# Mutational analysis of a nanobody designed against a ferredoxin-type protein

The target was a 2Fe-2S ferredoxin-type domain-containing protein from a Planctomycetota bacterium.

Target sequence: MSKITVISATETKVAEGNGSLLEVCYDHDLPIPFGCQSGKCGICTVKVVDGKLAETSRSEAAILEAFDCGEGVRLACQAHVAGDVVLEPING

Starting nanobody, numbered sequentially along the chain: QVQLQESGGGLVQAGGSLRLSCAASGRTYSLAGMGWFRQAPGKEREFVATIVWIGSRTYYTDSVKGRFTISRDNAKNTVYLQMNSLKPDDTAVYYCAALRSLLVDLRDEENYDYWGQGTQVTVSS

Folding the sequences together gives this model.
Amino acid sequence: MSKITVISATETKVAEGNGSLLEVCYDHDLPIPFGCQSGKCGICTVKVVDGKLAETSRSEAAILEAFDCGEGVRLACQAHVAGDVVLEPING
Amino acid sequence: QVQLQESGGGLVQAGGSLRLSCAASGRTYSLAGMGWFRQAPGKEREFVATIVWIGSRTYYTDSVKGRFTISRDNAKNTVYLQMNSLKPDDTAVYYCAALRSLLVDLRDEENYDYWGQGTQVTVSS
């Protein structure tokens, strides 16, 4: 179990979880917006403020690079927990 | 399955400002970005600006850079185009457009899946 902190525009919320970040967010009502949940819309974009998530897949990395999102940016719906992390949603 | 409704057009003097709004309704969860195109009389429709959800990235045609700002209100499913320092050459019907896929040329109108009816912007000298 890892500590996941989400710092949104309106609140900071903390949960403990592992595995799929999408499922952890859904189970704990973390304040990250989701849309397609398949890595195609980008609404779930987060900045990793501290810690790290599991290694970025080739497809996720390609789309993030194509839009010049910068280092430390991930698609939350495609990410997996890999330790304690602090996240900041870019769209929310 | 997505409807787009523009508002905020009108008549303004050169050097003035307008803010266009585009409200999206329907199956908005399928969208990956929204933007603006414009068509002046007798000309082809041209790209103005787009905001995509990924990284909240914005793109502009060169002639509007520094004068126009595209932004999004997540809570309202609404995209805005703040138009400052307006010139007579900005006179056109402005169309809101939405796209479902991020792996496309954002400047190509054929890649946008949904379109609004348009709103007239007229800039007098």
């Amino acid at each position: 179990m890892s500590k996941i902190t989400v710092i949104s525009a309106t609140e900071t919320k903390v949960a403990e979880g592992n595995g799929s970040l999408l499922e952890v967010c859904y189970d704990h009502d973390l304040p990250i917006p989701f849309g397609c949940q398949s890595g195609k819309c980008g609404i779930c974009t987060v900045k990793v403020v501290d810690g790290k998530l599991a290694e970025t897949s080739r497809s996720e990395a390609a789309i993030l690079e194509a839009f010049d999102c910068g280092e430390g940016v991930r698609l939350a719906c495609q990410a997996h927990v890999a330790g304690d992390v602090v996240l900041e949603p870019i769209n929310g | 399955q997505v409807q787009l409704q523009e508002s905020g057009g009108g008549l303004v003097q050169a050097g003035g400002s307008l803010r266009l709004s585009c409200a999206a309704s329907g199956r908005t969860y399928s969208l990956a970005g929204m933007g603006w195109f414009r068509q002046a009389p007798g000309k082809e429709r041209e790209f103005v600006a787009t905001i995509v959800w990924i990284g909240s990235r914005t793109y502009y045609t060169d002639s509007v850079k520094g004068r126009f700002t595209i932004s999004r209100d997540n809570a309202k499913n609404t995209v805005y185009l703040q138009m400052n320092s307006l010139k007579p050459d900005d006179t056109a019907v402005y169309y809101c457009a939405a796209l479902r896929s991020l792996l496309v040329d954002l400047r190509d109108e054929e890649n946008y899946d949904y379109w609004g009816q348009g709103t007239q912007v007229t800039v007098s000298s």

All structures and binding outcomes were computational predictions, and none was measured.

## Round 1. Positions 59 and 102

With Y to L at position 59 and L to F at position 102, the nanobody was predicted to bind far less readily. In the starting design, Y59 of CDR2 rested against target F67, while L102 of CDR3 met target C41, I63 and F67. The mutant could not be placed reliably on the target. Both mutations may have disturbed the fit around F67, but their effects were not separated. The starting design remained the incumbent.

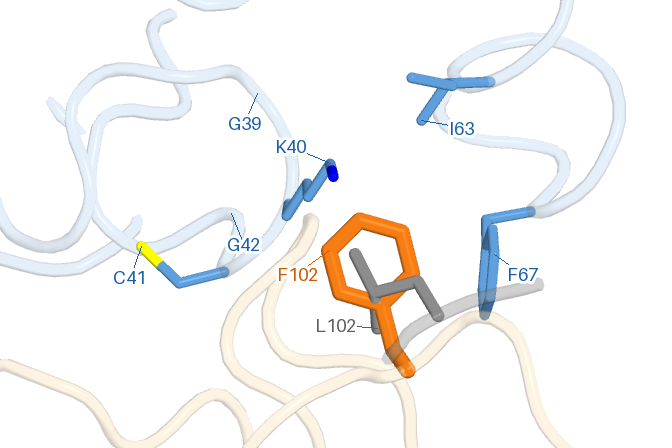
L to F at position 102, with the old side chain in gray, the new in orange, and target residues, including C41, I63 and F67, in blue. Here and below, any dashes link polar atoms that lie close in one sampled model; the description keeps to bonds found in a majority of the models.

## Round 2. Positions 54, 57, 100 and 106

Relative to the incumbent, I to L at position 54, R to K at positions 57 and 100, and L to E at position 106 made the predicted interaction far weaker. In CDR2, I54 had occupied a largely hydrophobic patch of target G42, I63, L64, F67, C69 and L75, and R57 had hydrogen-bonded to the target backbone at F67. In CDR3, R100 and L106 had only grazed target K40 and F67, respectively. No dependable model of the new complex emerged, so the cause stayed unresolved, and the set was discarded.

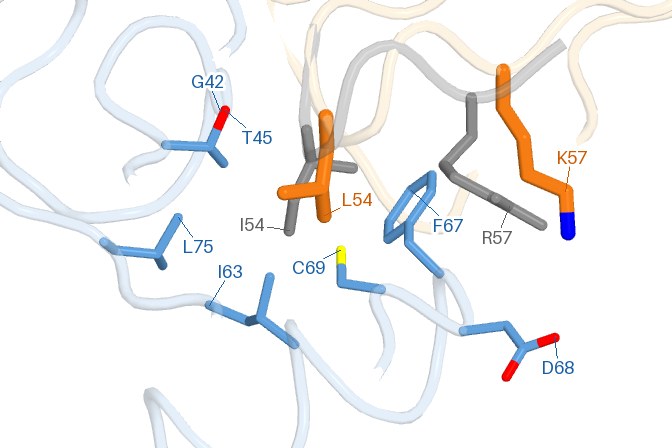
I to L at position 54 and R to K at position 57, near target I63, F67 and D68.

## Round 3. Position 103

This round examined L to V at position 103, which enhanced predicted binding. The CDR3 leucine had made no persistent contact, and valine only brushed target F67. Elsewhere, however, binder Y59 gained a hydrogen bond to the backbone of F67, and binder L102 formed a backbone-to-backbone hydrogen bond with target K40. The smaller side chain may have let its neighbours settle more closely. V103 was carried forward.

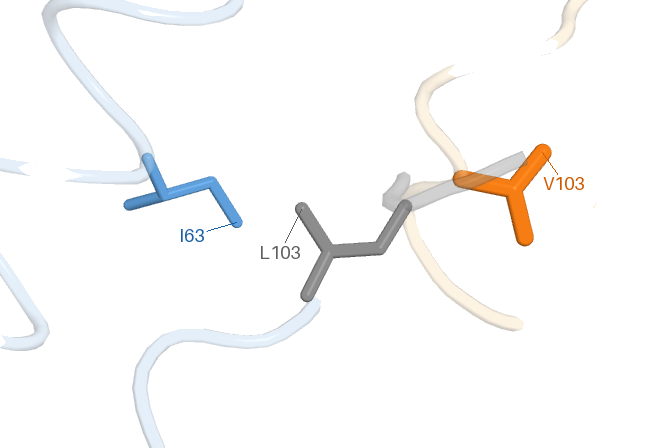
L to V at position 103, with target I63.

## Round 4. Position 101

Carrying S to E at position 101, the nanobody was expected to bind more readily. The CDR3 serine had scarcely reached target K40, whereas glutamate lay against that lysine and formed a salt bridge with it. Added reach and complementary charge probably accounted for the gain, and E101 joined the incumbent.

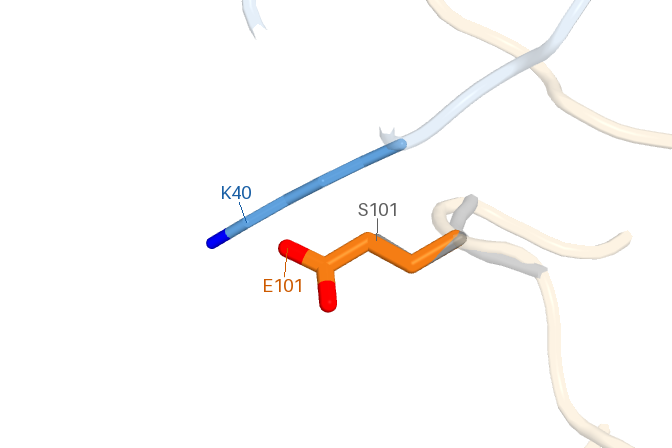
S to E at position 101, beside target K40.

## Round 5. Position 32

Compared with the incumbent, A to F at position 32 made the modelled interaction much weaker. The CDR1 alanine had sat against target C41, and phenylalanine extended to F67 as well. However, binder E101 lost its close fit against target K40, binder L102 its hydrogen bond to K40, and framework N74 its packing against target N91. The ring seemed too bulky to fit without displacing other contacts, and A32 was retained.

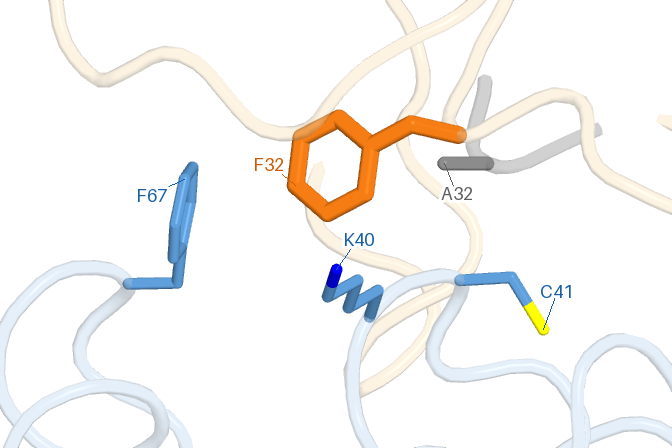
A to F at position 32, with target K40, C41 and F67.

## Round 6. Position 52

Here V to I at position 52 was examined, and predicted binding was greatly diminished. Either CDR2 residue contacted target F67, but with isoleucine, binder Y59 no longer packed against F67, nor binder E101 against target K40. A single extra methylene group apparently crowded a closely fitted region. The incumbent kept V52.

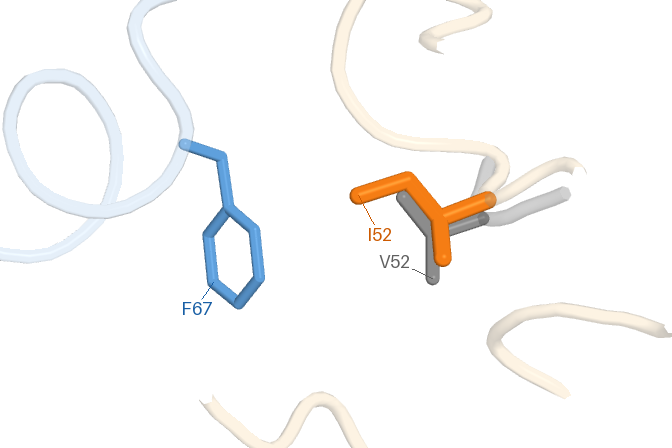
V to I at position 52, beside target F67.

## Round 7. Positions 31 and 104

With L to T at position 31 and V to P at position 104, the nanobody was predicted to bind more readily. Position 31 in CDR1 kept its marginal contact with target C41, while proline in CDR3 gave up valine's light contact with target A66 and F67. Binder R57 gained a hydrogen bond to the backbone of target D68. Proline may have stiffened CDR3 usefully, but the local contacts did not explain the gain, and neither mutation was tested alone. Both were adopted.

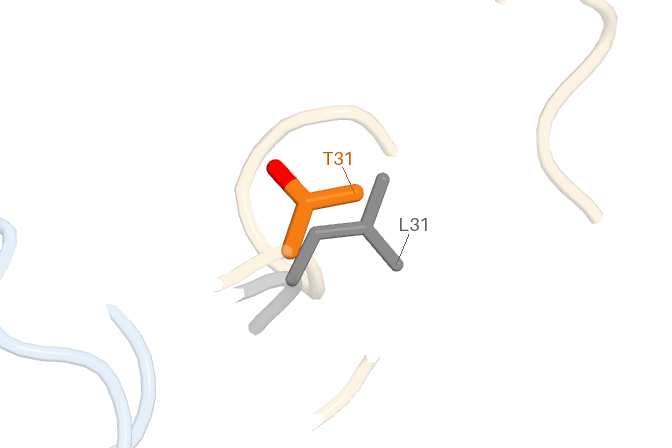
L to T at position 31, with no target residue near enough to draw.

## Round 8. Position 53

Relative to the incumbent, W to F at position 53 weakened the computed interaction. Like the CDR2 tryptophan, phenylalanine leaned on target I43 and hydrogen-bonded through its backbone to target N91. The contacts therefore offered no explanation, although the larger indole may have covered more surface. W53 stayed.

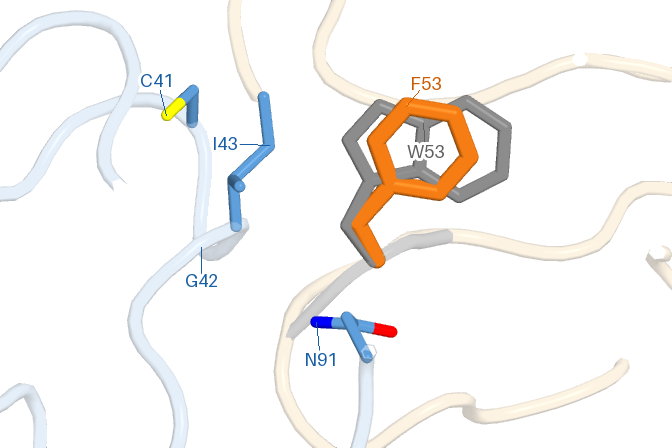
W to F at position 53, with target C41, G42, I43 and N91.

## Round 9. Position 108

This round examined D to N at position 108, which left predicted binding essentially unaffected. Neither residue engaged the target consistently, suggesting that charge at this CDR3 position mattered little. The incumbent was unchanged.

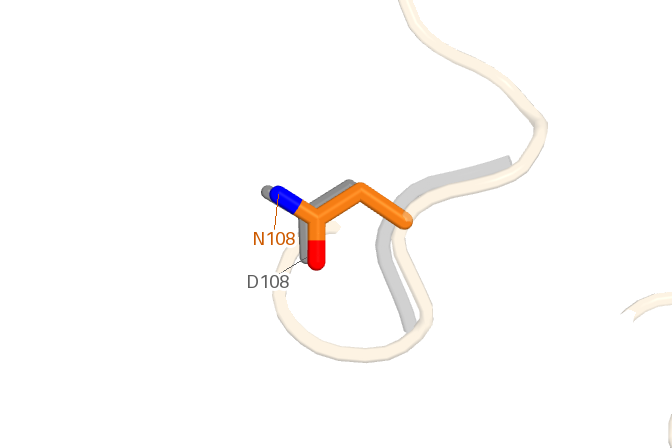
D to N at position 108, with no target residue in range.

## Round 10. Position 103

Bearing V to F at position 103, the nanobody was expected to bind less readily. Both side chains merely skimmed target F67, so direct contacts did not account for the decline. Taken with the earlier advantage of valine over leucine, it suggested that bulk was unfavourable here. V103 was kept.

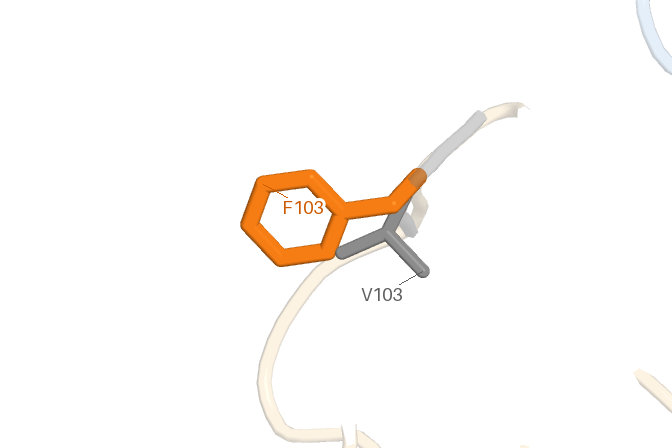
V to F at position 103, with no target residue close enough to show.

## Round 11. Position 110

Against the incumbent, E to G at position 110 made the modelled interaction neither appreciably stronger nor weaker. This CDR3 position had no lasting target contact before or after, which probably explained why its side chain was dispensable. The mutation was not adopted in this round.

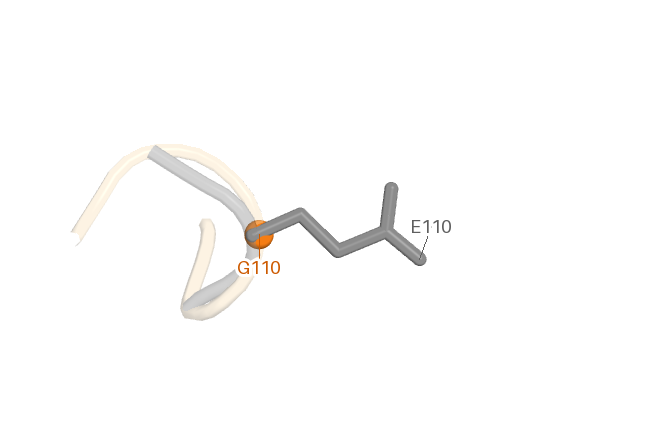
E to G at position 110, with no target residue within drawing distance.

## Round 12. Positions 29, 56, 110 and 113

Here Y to R at position 29, S to G at position 56, E to G at position 110 and D to A at position 113 were examined together, and predicted binding was enhanced. In CDR1, Y29 had only grazed target G35, whereas arginine lay along target P33 and I43 and hydrogen-bonded to the backbone of F34. Its aliphatic stem and hydrogen-donating tip appeared well suited to this loop.

In CDR2, G56 kept serine's faint contact with target I90 but not with N91. Framework R72 gained a hydrogen bond to target N91, and framework N74 one to the backbone of I90, although binder E101 ceased to pack against target K40. CDR3 positions 110 and 113 still made no stable contact. R29 was a plausible contributor, but only the mutation at position 110 had been tested alone, with little effect. All four entered the incumbent.

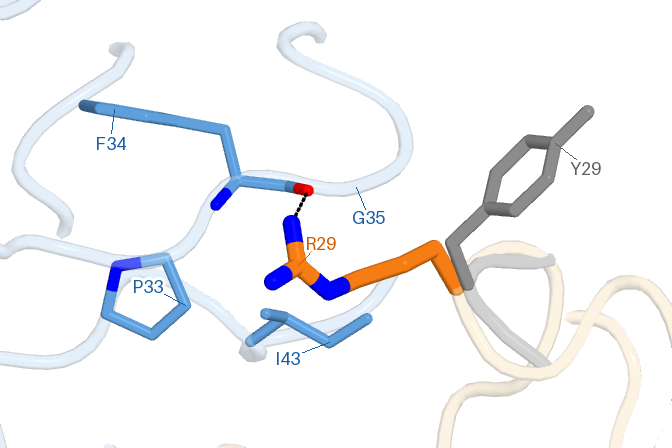
Y to R at position 29, with target P33, F34, G35 and I43.

## Round 13. Positions 54 and 59

With I to M at position 54 and Y to W at position 59, the nanobody was predicted to bind less readily. Methionine occupied isoleucine's hydrophobic patch but missed target L64. Tryptophan stayed against target F67 but lost the hydrogen bond to its backbone, presumably for want of tyrosine's hydroxyl. Binder V52 and R57 also lost their packing against F67, and binder A32 against target C41, although framework N74 newly met target G92. Either mutation could have loosened the fit, and both were dropped.

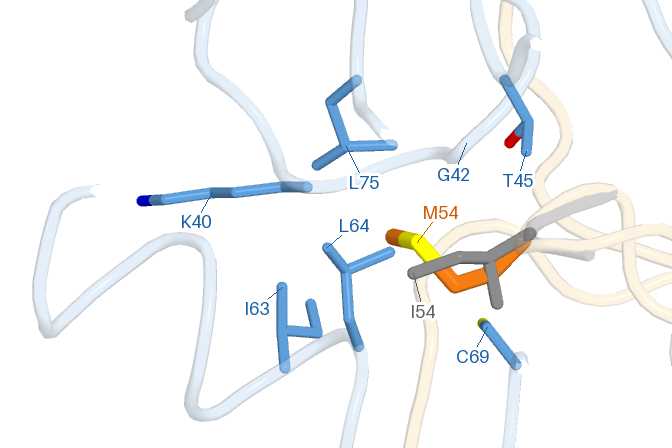
I to M at position 54, among target residues including G42, I63, L64 and L75.

## Round 14. Position 103

Relative to the incumbent, V to A at position 103 left the computed interaction about as strong. Alanine, like valine, made only glancing contact with target F67, supporting the inference that this position mainly needed to be small. V103 remained.

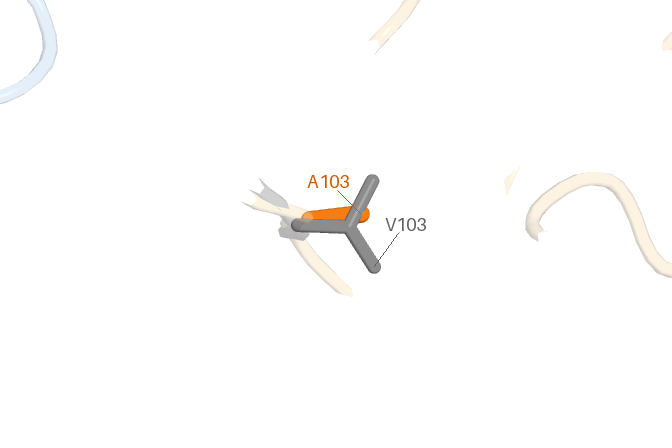
V to A at position 103, with no target residue near enough to appear.

## Round 15. Positions 31, 56, 59 and 106

This round examined T to K at position 31, G to D at position 56, Y to E at position 59 and L to I at position 106, which together sharply diminished predicted binding. Glutamate lost both tyrosine's packing and its hydrogen bond at target F67, and aspartate lost glycine's slight contact with target I90. Lysine, like threonine, only brushed target C41 and I43. Binder R29 slipped from target P33, and binder W53 and I54 from target G42.

Closer contact of binder I106 with F67, and of binder E101 with target K40, did not compensate. A carboxylate beside the nonpolar ring of F67 was a likely liability, though it was not isolated. The set was rejected.

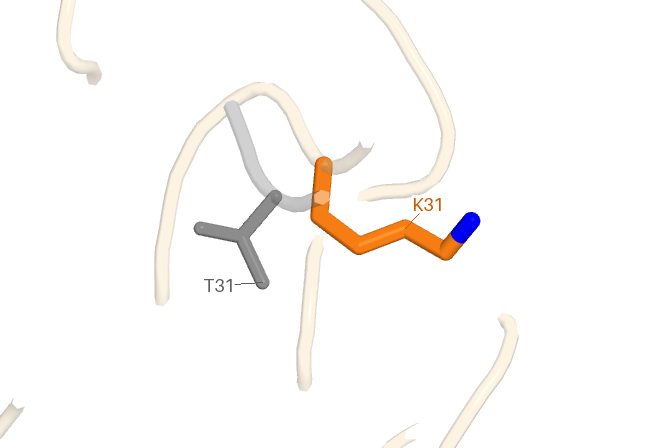
T to K at position 31, with no target residue close enough to draw.

## Round 16. Positions 102 and 103

Given L to M at position 102 and V to I at position 103, the nanobody was expected to bind less readily. Methionine preserved leucine's contacts with target K40, C41, I63 and F67, including the backbone hydrogen bond, and also reached target G42, which binder I54 lost. Binder I103 remained marginal to F67, and binder E101 again lay against K40. Competition for space at G42 or extra bulk at position 103 might have been responsible. Neither mutation was kept.

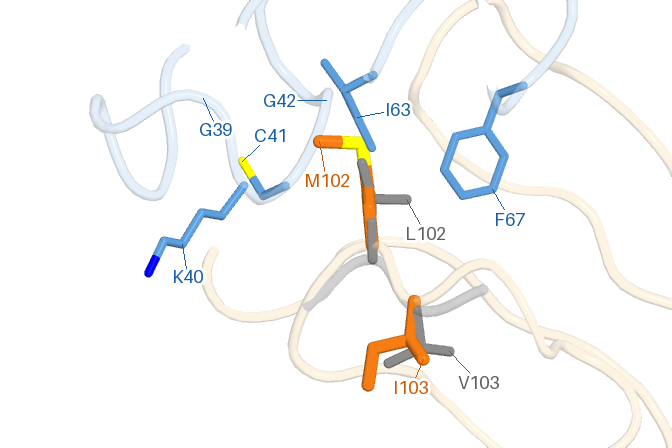
L to M at position 102 and V to I at position 103, with target residues including K40, G42 and F67.

## The final design

The best design arose in round 12 and was predicted to bind far better than the starting nanobody. Its new residues were R29, T31, G56, E101, V103, P104, G110 and A113.

Final sequence: QVQLQESGGGLVQAGGSLRLSCAASGRTRSTAGMGWFRQAPGKEREFVATIVWIGGRTYYTDSVKGRFTISRDNAKNTVYLQMNSLKPDDTAVYYCAALRELVPDLRDEGNYAYWGQGTQVTVSS

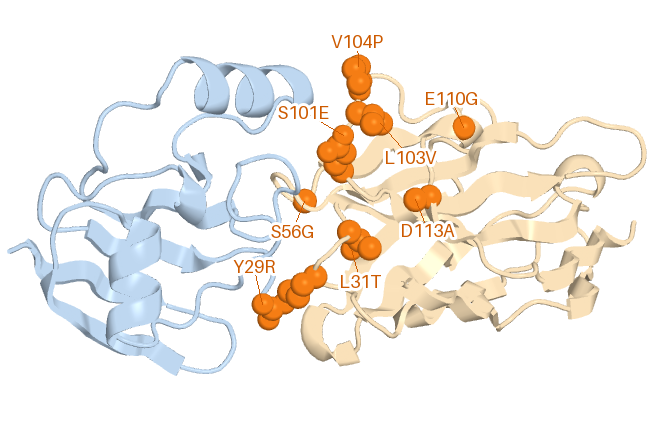
The final complex, with the target in pale blue, the binder in pale orange, and side chains that differed from the start as orange spheres.

## What the predictions favoured

The predictions favoured a closely fitted hydrophobic core, with binder A32, V52, W53, I54, Y59 and L102 covering the target's C41 to I43 loop and its helical residues I63, L64 and F67. The preferred side chains were small at position 32, valine-sized at 52 and a large aromatic at 53. Branched aliphatic residues at 54 and 102 and tyrosine at 59 also prevailed, although their replacements were only tested in combinations.

Around this core, the favoured design hydrogen-bonded largely to the target backbone, notably through R29, R57, Y59, L102 and framework N74. Glutamate at position 101 improved predicted binding when it paired with target K40, though it was not a principal contact in the final model. Position 103 did best with valine or alanine, while removing the charge at 108 or 110 alone made little difference.

The predictions argued against added bulk at positions 32, 52 and 103, a smaller ring at 53 and, less certainly, any replacement of I54, Y59 or L102. They favoured preserving the core and refining its edges.